Target, a LysR family transcriptional regulator from Pseudomonas: MAPRTLPPLSKLKVFEAAARLQSFKLAAAELNLTQSAISHQIASLERYLGIALFYRLPGRVELSEKGSLYFPVIKDALERIALTTDLICERQS

Starting design, an 85-residue minibinder: SLDRYPDALYYYNQYYYYELMGLIDDMTEEEREAMAAFLAANGISEEELFDWDDPEETEEMFARKAEIYRELAELLRRLRAEAAA

The predicted pose of the binder on its target:
């Protein structure tokens, strides 16, 4: 079972981008980070969880089976947070 | 529905990659300088070392990166052991 505590939100955001774009390079460009920073953040998240989320292959990355299960849940969660944040901020009028 | 395919090269690369990533979280300035010097001596930049999206990457370069991960991890562990002594 996944731990009850949440992984750091910033690392989840990096994971979502890398998984959606299927590229650490494209995720780096989107988030204005270096590829080494993306690699570090993903590896750190994987250590925190105790599982691999990506397979690293010559010239590409692929989601692992557990990464494929985790991705849609994290994507939906981050989208809900973003939407709710926008709505709350726009209610200031 | 494929499980992870353990190819010795891919496992070797991934194992030492994770070893190195666990060490660079908390590098001292001395360790950062040593890593930079090591990479320069090996003709590879940090960006190249952690570039997973290079369509021109060969299995030979992938294997070379694995050796660099291993050597850097050994270097950083040695430096930390010496600083702690």
């Amino acid at each position: 079972m996944a731990p009850r505590t949440l992984p750091p939100l910033s690392k989840l955001k990096v994971f979502e981008a890398a998984a959606r774009l299927q590229s650490f390079k494209l995720a780096a460009a989107e988030l204005n980070l270096t590829q080494s920073a993306i690699s570090h953040q993903i590896a750190s998240l994987e250590r925190y969880l105790g599982i691999a989320l990506f397979y690293r292959l010559p010239g590409r990355v692929e989601l692992s089976e557990k990464g494929s299960l985790y991705f849609p849940v994290i994507k939906d969660a981050l989208e809900r947070i973003a939407l709710t944040t926008d709505l709350i901020c726009e209610r200031q009028s | 529905s494929l499980d992870r395919y353990p190819d010795a090269l891919y496992y070797y690369n991934q194992y030492y990659y994770y070893e190195l990533m666990g060490l660079i979280d908390d590098m001292t300035e001395e360790e950062r300088e040593a890593m930079a010097a090591f990479l320069a001596a090996n003709g590879i930049s940090e960006e190249e070392l952690f570039d997973w999206d290079d369509p021109e990457e060969t299995e030979e370069m992938f294997a070379r990166k694995a050796e660099i991960y291993r050597e850097l991890a050994e270097l950083l562990r040695r430096l930390r052991a010496e600083a702690a002594a």

The site comprised a largely helical face of the target, running from Ser23 to Arg47, and the neighboring strands and turn from Phe54 to Glu62. In the starting design, the binder's first helix lay against target His40, Ala43, Glu46 and Arg47, and its third helix met target Ser36 and Ser39. The following loop reached target Ser23, Phe24 and Lys25, while binder Tyr10 and Phe62 rested on the target's strand region. All structures and binding effects were computed, and none was measured experimentally.

In trial 1, the Tyr10→His, Asp53→Arg and Glu59→Arg variant was predicted to bind far more weakly than the starting design. No reliable binding arrangement emerged. Binder Tyr10 had rested on target Leu57, Glu59 had grazed target Pro58, and Asp53 had hydrogen-bonded to target Ser23 and the backbone of Phe24 and Lys25. Arginine probably suited that last site poorly, although the three effects could not be separated.

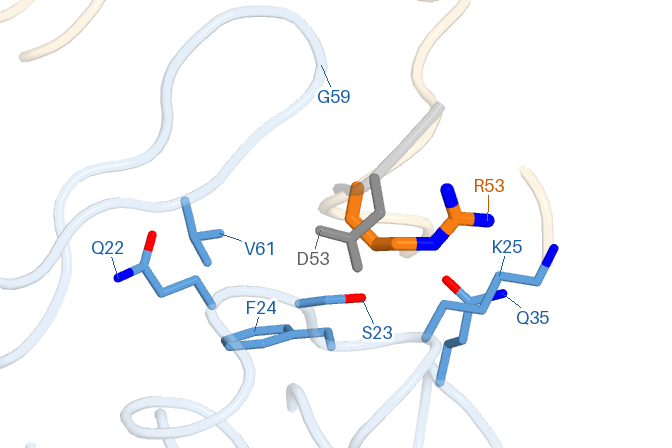
Asp53→Arg near target Ser23, Phe24 and Lys25, with the old side chain in gray, the new one in orange and target residues in blue. Each close-up shows one of several predicted models, with close polar atoms joined by dashes; the discussion ignores those that don't recur across predictions.

In trial 2, Tyr17→Phe, Gly22→Ala, Trp52→Phe and Asp53→Glu together helped predicted binding, and this variant became the current lead. Binder Phe17 stayed against target Ala43 and Arg56, while Phe52 stayed against target Phe24, Arg56 and Val61. Both gave up hydrogen bonds to target Ser39, which were apparently dispensable. The methyl group of Ala22 rested on target Arg47, which glycine had only skimmed, and Glu53 preserved the aspartate's hydrogen bonds. No single mutation could be credited.

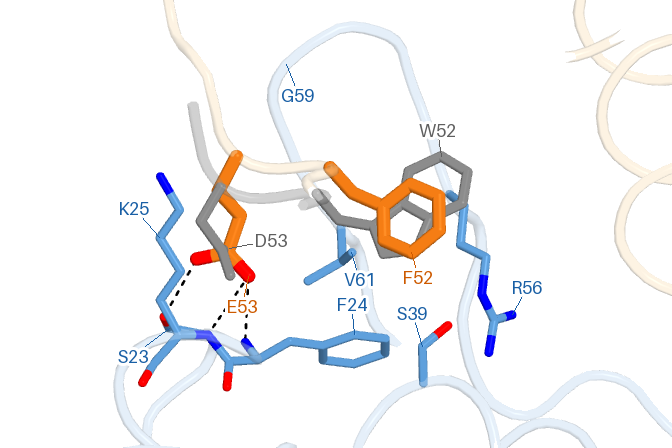
Asp53→Glu and Trp52→Phe with target Ser23, Phe24, Lys25, Ser39, Arg56 and Val61.

In trial 3, Phe17→Val, Glu46→Leu and Phe50→Ile compromised the modelled affinity. Binder Val17 touched target Glu46 instead of Ala43 and Arg56, and Leu46 lost the glutamate's hydrogen bond to target Ser36. Ile50 still met target Ser36, but its backbone no longer bonded to target Gln35. Smaller side chains and the lost polar group may all have loosened the fit.

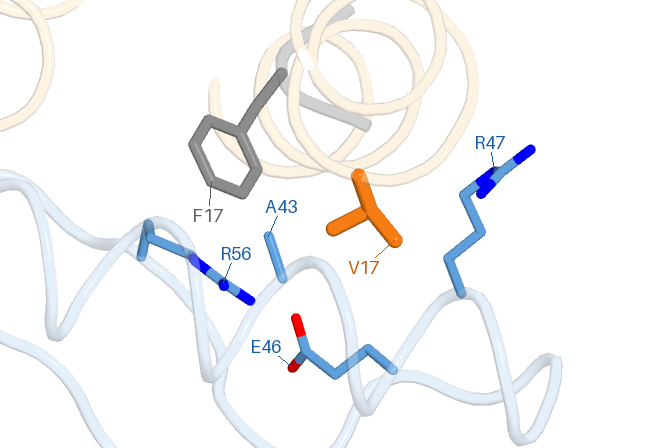
Phe17→Val near target Ala43, Glu46 and Arg56, with the old binder laid onto the new pose.

In trial 4, Gln14→Leu alone sharply reduced predicted binding. Binder Gln14, in the first helix, had made only marginal contact with target Arg56, yet the variant could not be placed reliably on the target. So slight a contact did not explain the loss, though a nonpolar side chain may have been unfavorable beside the charged arginine.

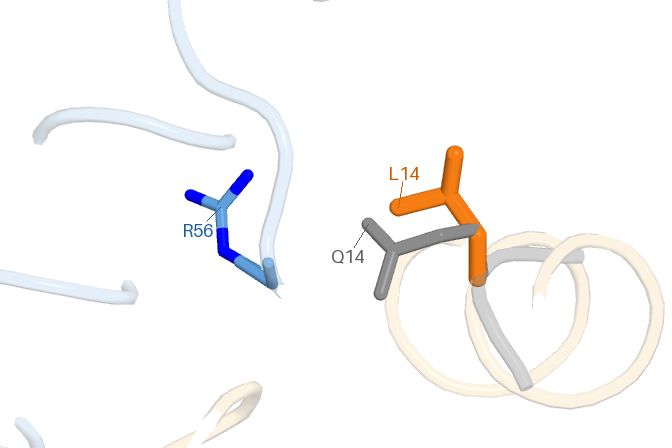
Gln14→Leu beside target Arg56, with the variant laid onto the earlier design's pose.

In trial 5, the Glu53→Arg variant had a far weaker computed hold on the target than the current lead. Its binding position was uncertain. The carboxylate of binder Glu53 had been well suited to accept hydrogen bonds from target Ser23 and the backbone amides of Phe24 and Lys25. Arginine cannot take that role and would bring positive charge near target Lys25. This likely contributed in trial 1 as well.

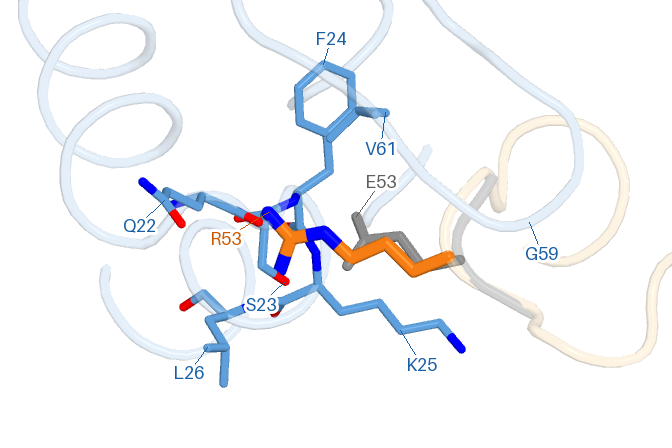
Glu53→Arg near target Ser23, Phe24 and Lys25, with the variant laid onto the earlier design's pose.

In trial 6, Ile24→Gln, Phe52→Leu, Glu57→Pro and Phe62→Met greatly hindered predicted binding. No dependable complex was obtained. Binder Ile24 had contacted target His40, and Glu57 had hydrogen-bonded to the backbone of target Gly59. The rings of binder Phe52 and Phe62 had both lain against target Arg56, with Phe62 also covering Leu57 and Pro58. Removing these rings while constraining the loop with proline may have undermined the grip on the strands.

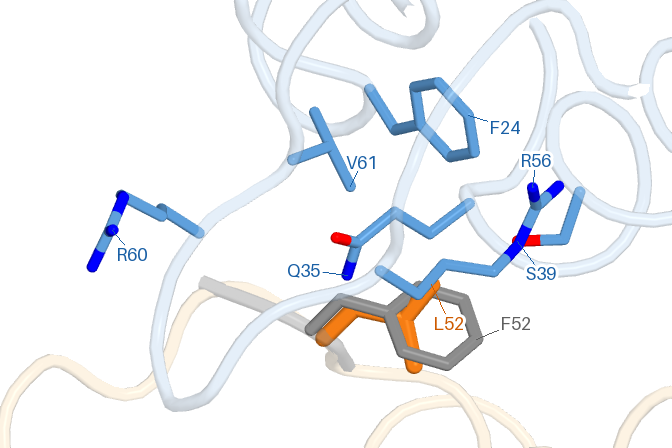
Phe52→Leu among target Phe24, Arg56, Arg60 and Val61.

In trial 7, Gln14→Asp left the expected affinity essentially conserved, and the lead was retained. Like glutamine, binder Asp14 only brushed target Arg56, and the opposite charges formed no salt bridge. The contrast with leucine suggested that polarity mattered here more than a specific bond.

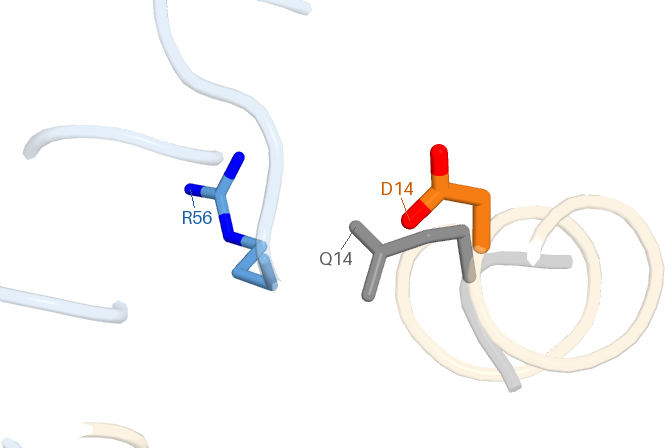
Gln14→Asp beside target Arg56.

In trial 8, Met21→Thr boosted predicted binding and was carried forward. Binder Met21 had lain against target His40 and Ala43. The shorter threonine kept the Ala43 contact and added a hydrogen bond to target Arg47, a plausible source of the gain. The interface also shifted elsewhere: binder Phe50 reached target His40 and binder Glu47 bonded to target Gln35, while binder Glu46 lost its bond to target Ser36 and Phe52 left target Phe24.

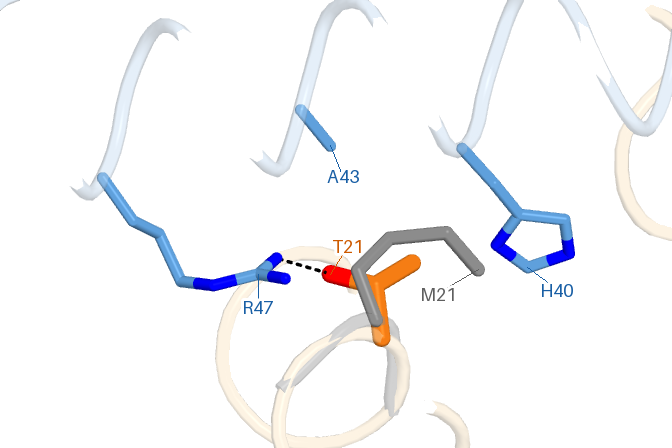
Met21→Thr with target His40, Ala43 and Arg47.

In trial 9, the Asp3→Thr, Glu47→Met and Glu53→Tyr variant was modelled as binding far more weakly than the current lead. Its placement was unreliable. Binder Asp3 had made no consistent contact, but Glu47 had hydrogen-bonded to target Thr34, Gln35 and the Ser36 backbone, and Glu53 to the target's Ser23–Lys25 segment. Neither replacement offered a carboxylate, so both polar anchors were probably disrupted.

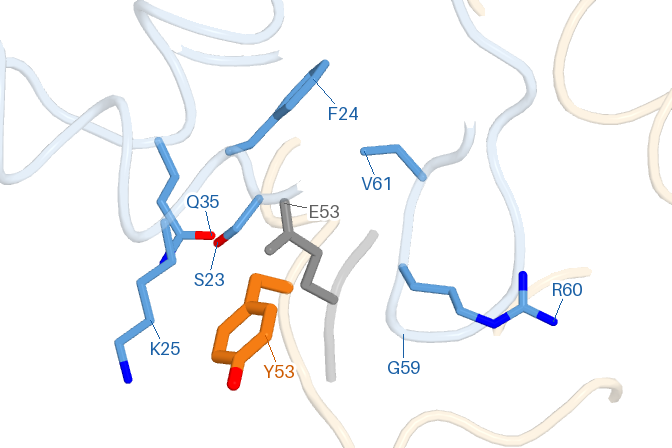
Glu53→Tyr near target Ser23, Phe24 and Lys25.

In trial 10, Gln14→Glu was roughly neutral for predicted binding and was not adopted. Binder Gln14 had no persistent target contact in the current lead, and glutamate merely grazed target Ala52. As with aspartate, the added charge made no salt bridge to target Arg56.

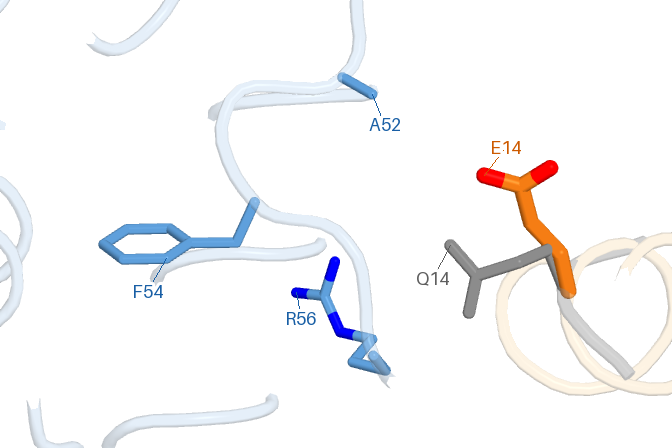
Gln14→Glu near target Ala52, Phe54 and Arg56.

In trial 11, Glu19→Arg, Ile24→Glu and Asp25→Glu improved the computed affinity, and all three entered the current lead. Binder Glu24 maintained the isoleucine's packing against target His40 and added a hydrogen bond to it. The longer Glu25 kept the salt bridge with target Arg47 and also bonded to target Ser44. Position 19 stayed clear of the target. The added bonds to this polar, basic patch offered a likely explanation, although no mutation was tested alone.

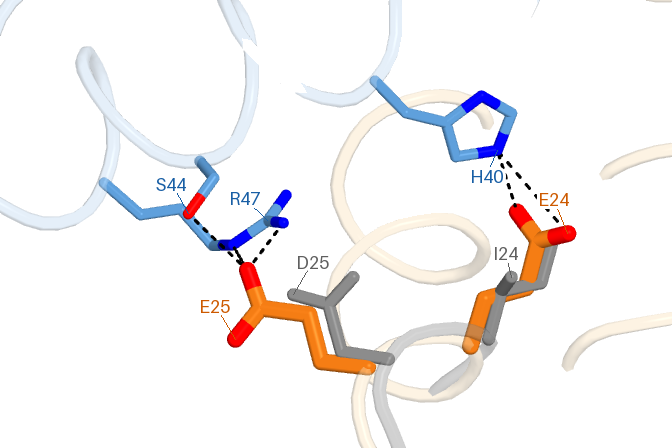
Asp25→Glu and Ile24→Glu with target His40, Ser44 and Arg47.

In trial 12, Glu71→Gln did not appreciably alter predicted binding, and the lead stood. Neither residue at this position in the binder's fourth helix engaged the target, consistent with the charge being unimportant there.

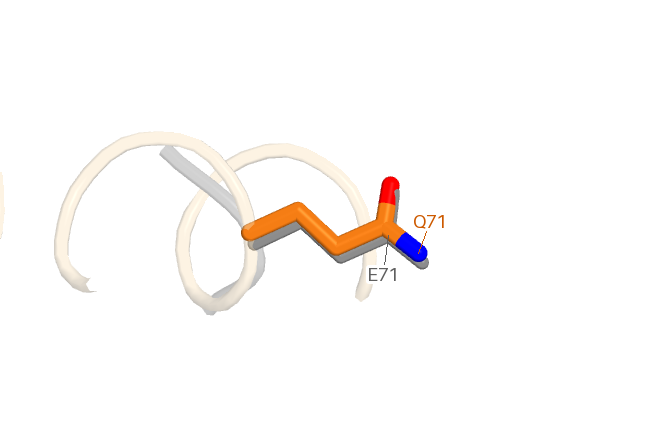
Glu71→Gln, with no target residue close enough to be drawn.

In trial 13, the Ser1→Asn, Tyr18→Trp, Glu47→Tyr and Phe52→Leu variant was predicted to bind much less tightly than the current lead. Binder Tyr47 lost the glutamate's hydrogen bonds to target Thr34 and the Ser36 backbone. Trp18 still bonded to target Glu46 but no longer to Arg56, and Asn1 gave up a faint contact with target Glu62. Leu52 touched target Phe24 and Val61 as well as Arg56. The lost hydrogen bonds may have outweighed this wider packing.

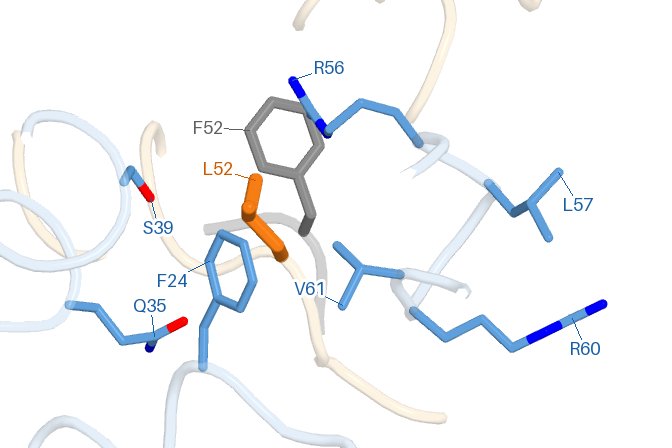
Phe52→Leu with target Phe24, Arg56, Arg60 and Val61.

In trial 14, Phe17→Glu, Glu47→Gln and Phe52→Thr severely hindered modelled binding. No credible bound arrangement was found. Binder Phe17 and Phe52 had both lain against target Arg56, and their polar replacements lacked a flat surface to offer its side chain. Gln47 also removed the charge near target Thr34 and Ser36. Any of these changes could have contributed.

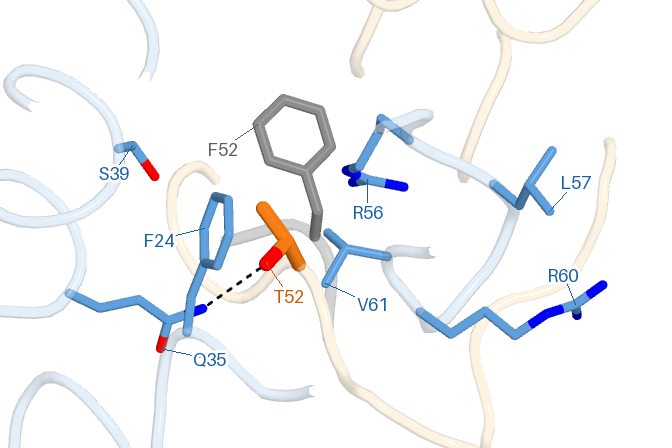
Phe52→Thr near target Phe24, Arg56 and Val61.

In trial 15, Thr21→Glu compromised the predicted affinity. Binder Glu21 formed a salt bridge with target Arg47, bonded to the target's Ser44 backbone and touched Ala43, but left His40. Farther away, binder Glu47 lost its contacts with target Thr34 and Ser36. Since methionine had also fared worse than threonine, a compact side chain appeared to fit best, even when a longer one supplied a salt bridge.

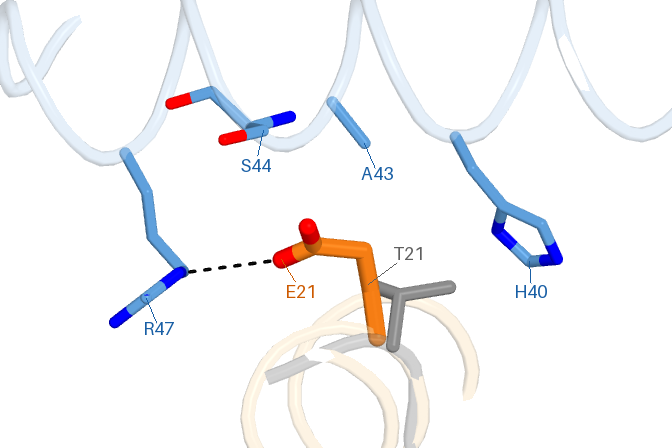
Thr21→Glu with target His40, Ala43, Ser44 and Arg47.

In trial 16, Thr21→Met, Phe52→Tyr and Glu53→Asp greatly reduced computed binding. Binder Met21 lost the hydrogen bonding to target Arg47, reversing the favorable mutation of trial 8. Asp53 kept its bonds to the target's Ser23–Lys25 segment but no longer rested on Phe24 and Val61, which Tyr52 now contacted. These modest changes did not fully account for the size of the decline.

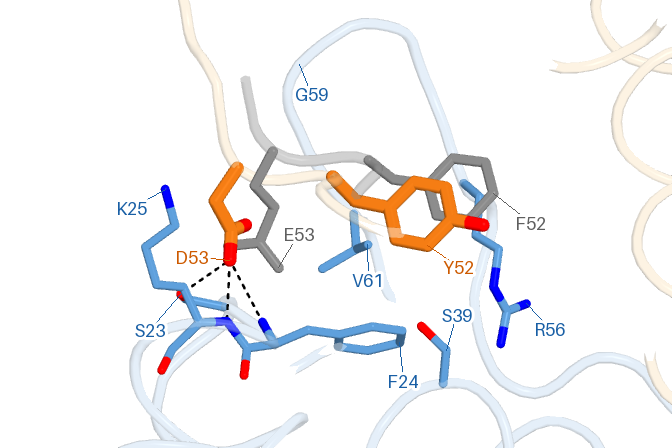
Glu53→Asp and Phe52→Tyr with target Ser23, Phe24, Lys25, Arg56 and Val61.

The best design overall was that of trial 11, which combined the mutations of trials 2, 8 and 11. Its interface was modelled with confidence, and it was predicted to bind far better than the starting design.

Final design: SLDRYPDALYYYNQYYFYRLTALEEDMTEEEREAMAAFLAANGISEEELFDFEDPEETEEMFARKAEIYRELAELLRRLRAEAAA

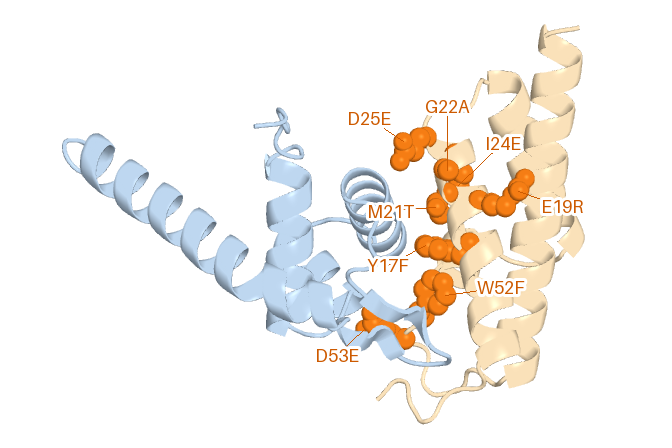
The whole final complex, with the target in pale blue, the binder in pale orange and the side chains that differ from the start as orange spheres.

The predictions favored a binder with acidic anchors around an aromatic center. Binder position 53 called for a carboxylate against target Ser23 and the Phe24–Lys25 backbone, and binder Glu47 appeared to serve similarly at target Thr34 and Ser36. The target's His40, Ser44 and Arg47 patch was best matched by glutamates at binder positions 24 and 25, with a small, polar threonine at 21 and alanine at 22. Binder Phe17, Tyr18, Phe52 and Phe62 surrounded target Arg56, though their individual contributions were not isolated. The predictions argued against arginine at binder position 53, leucine in place of a polar residue at 14 and long side chains at 21, and less directly against removing the aromatic rings or the carboxylate at 47.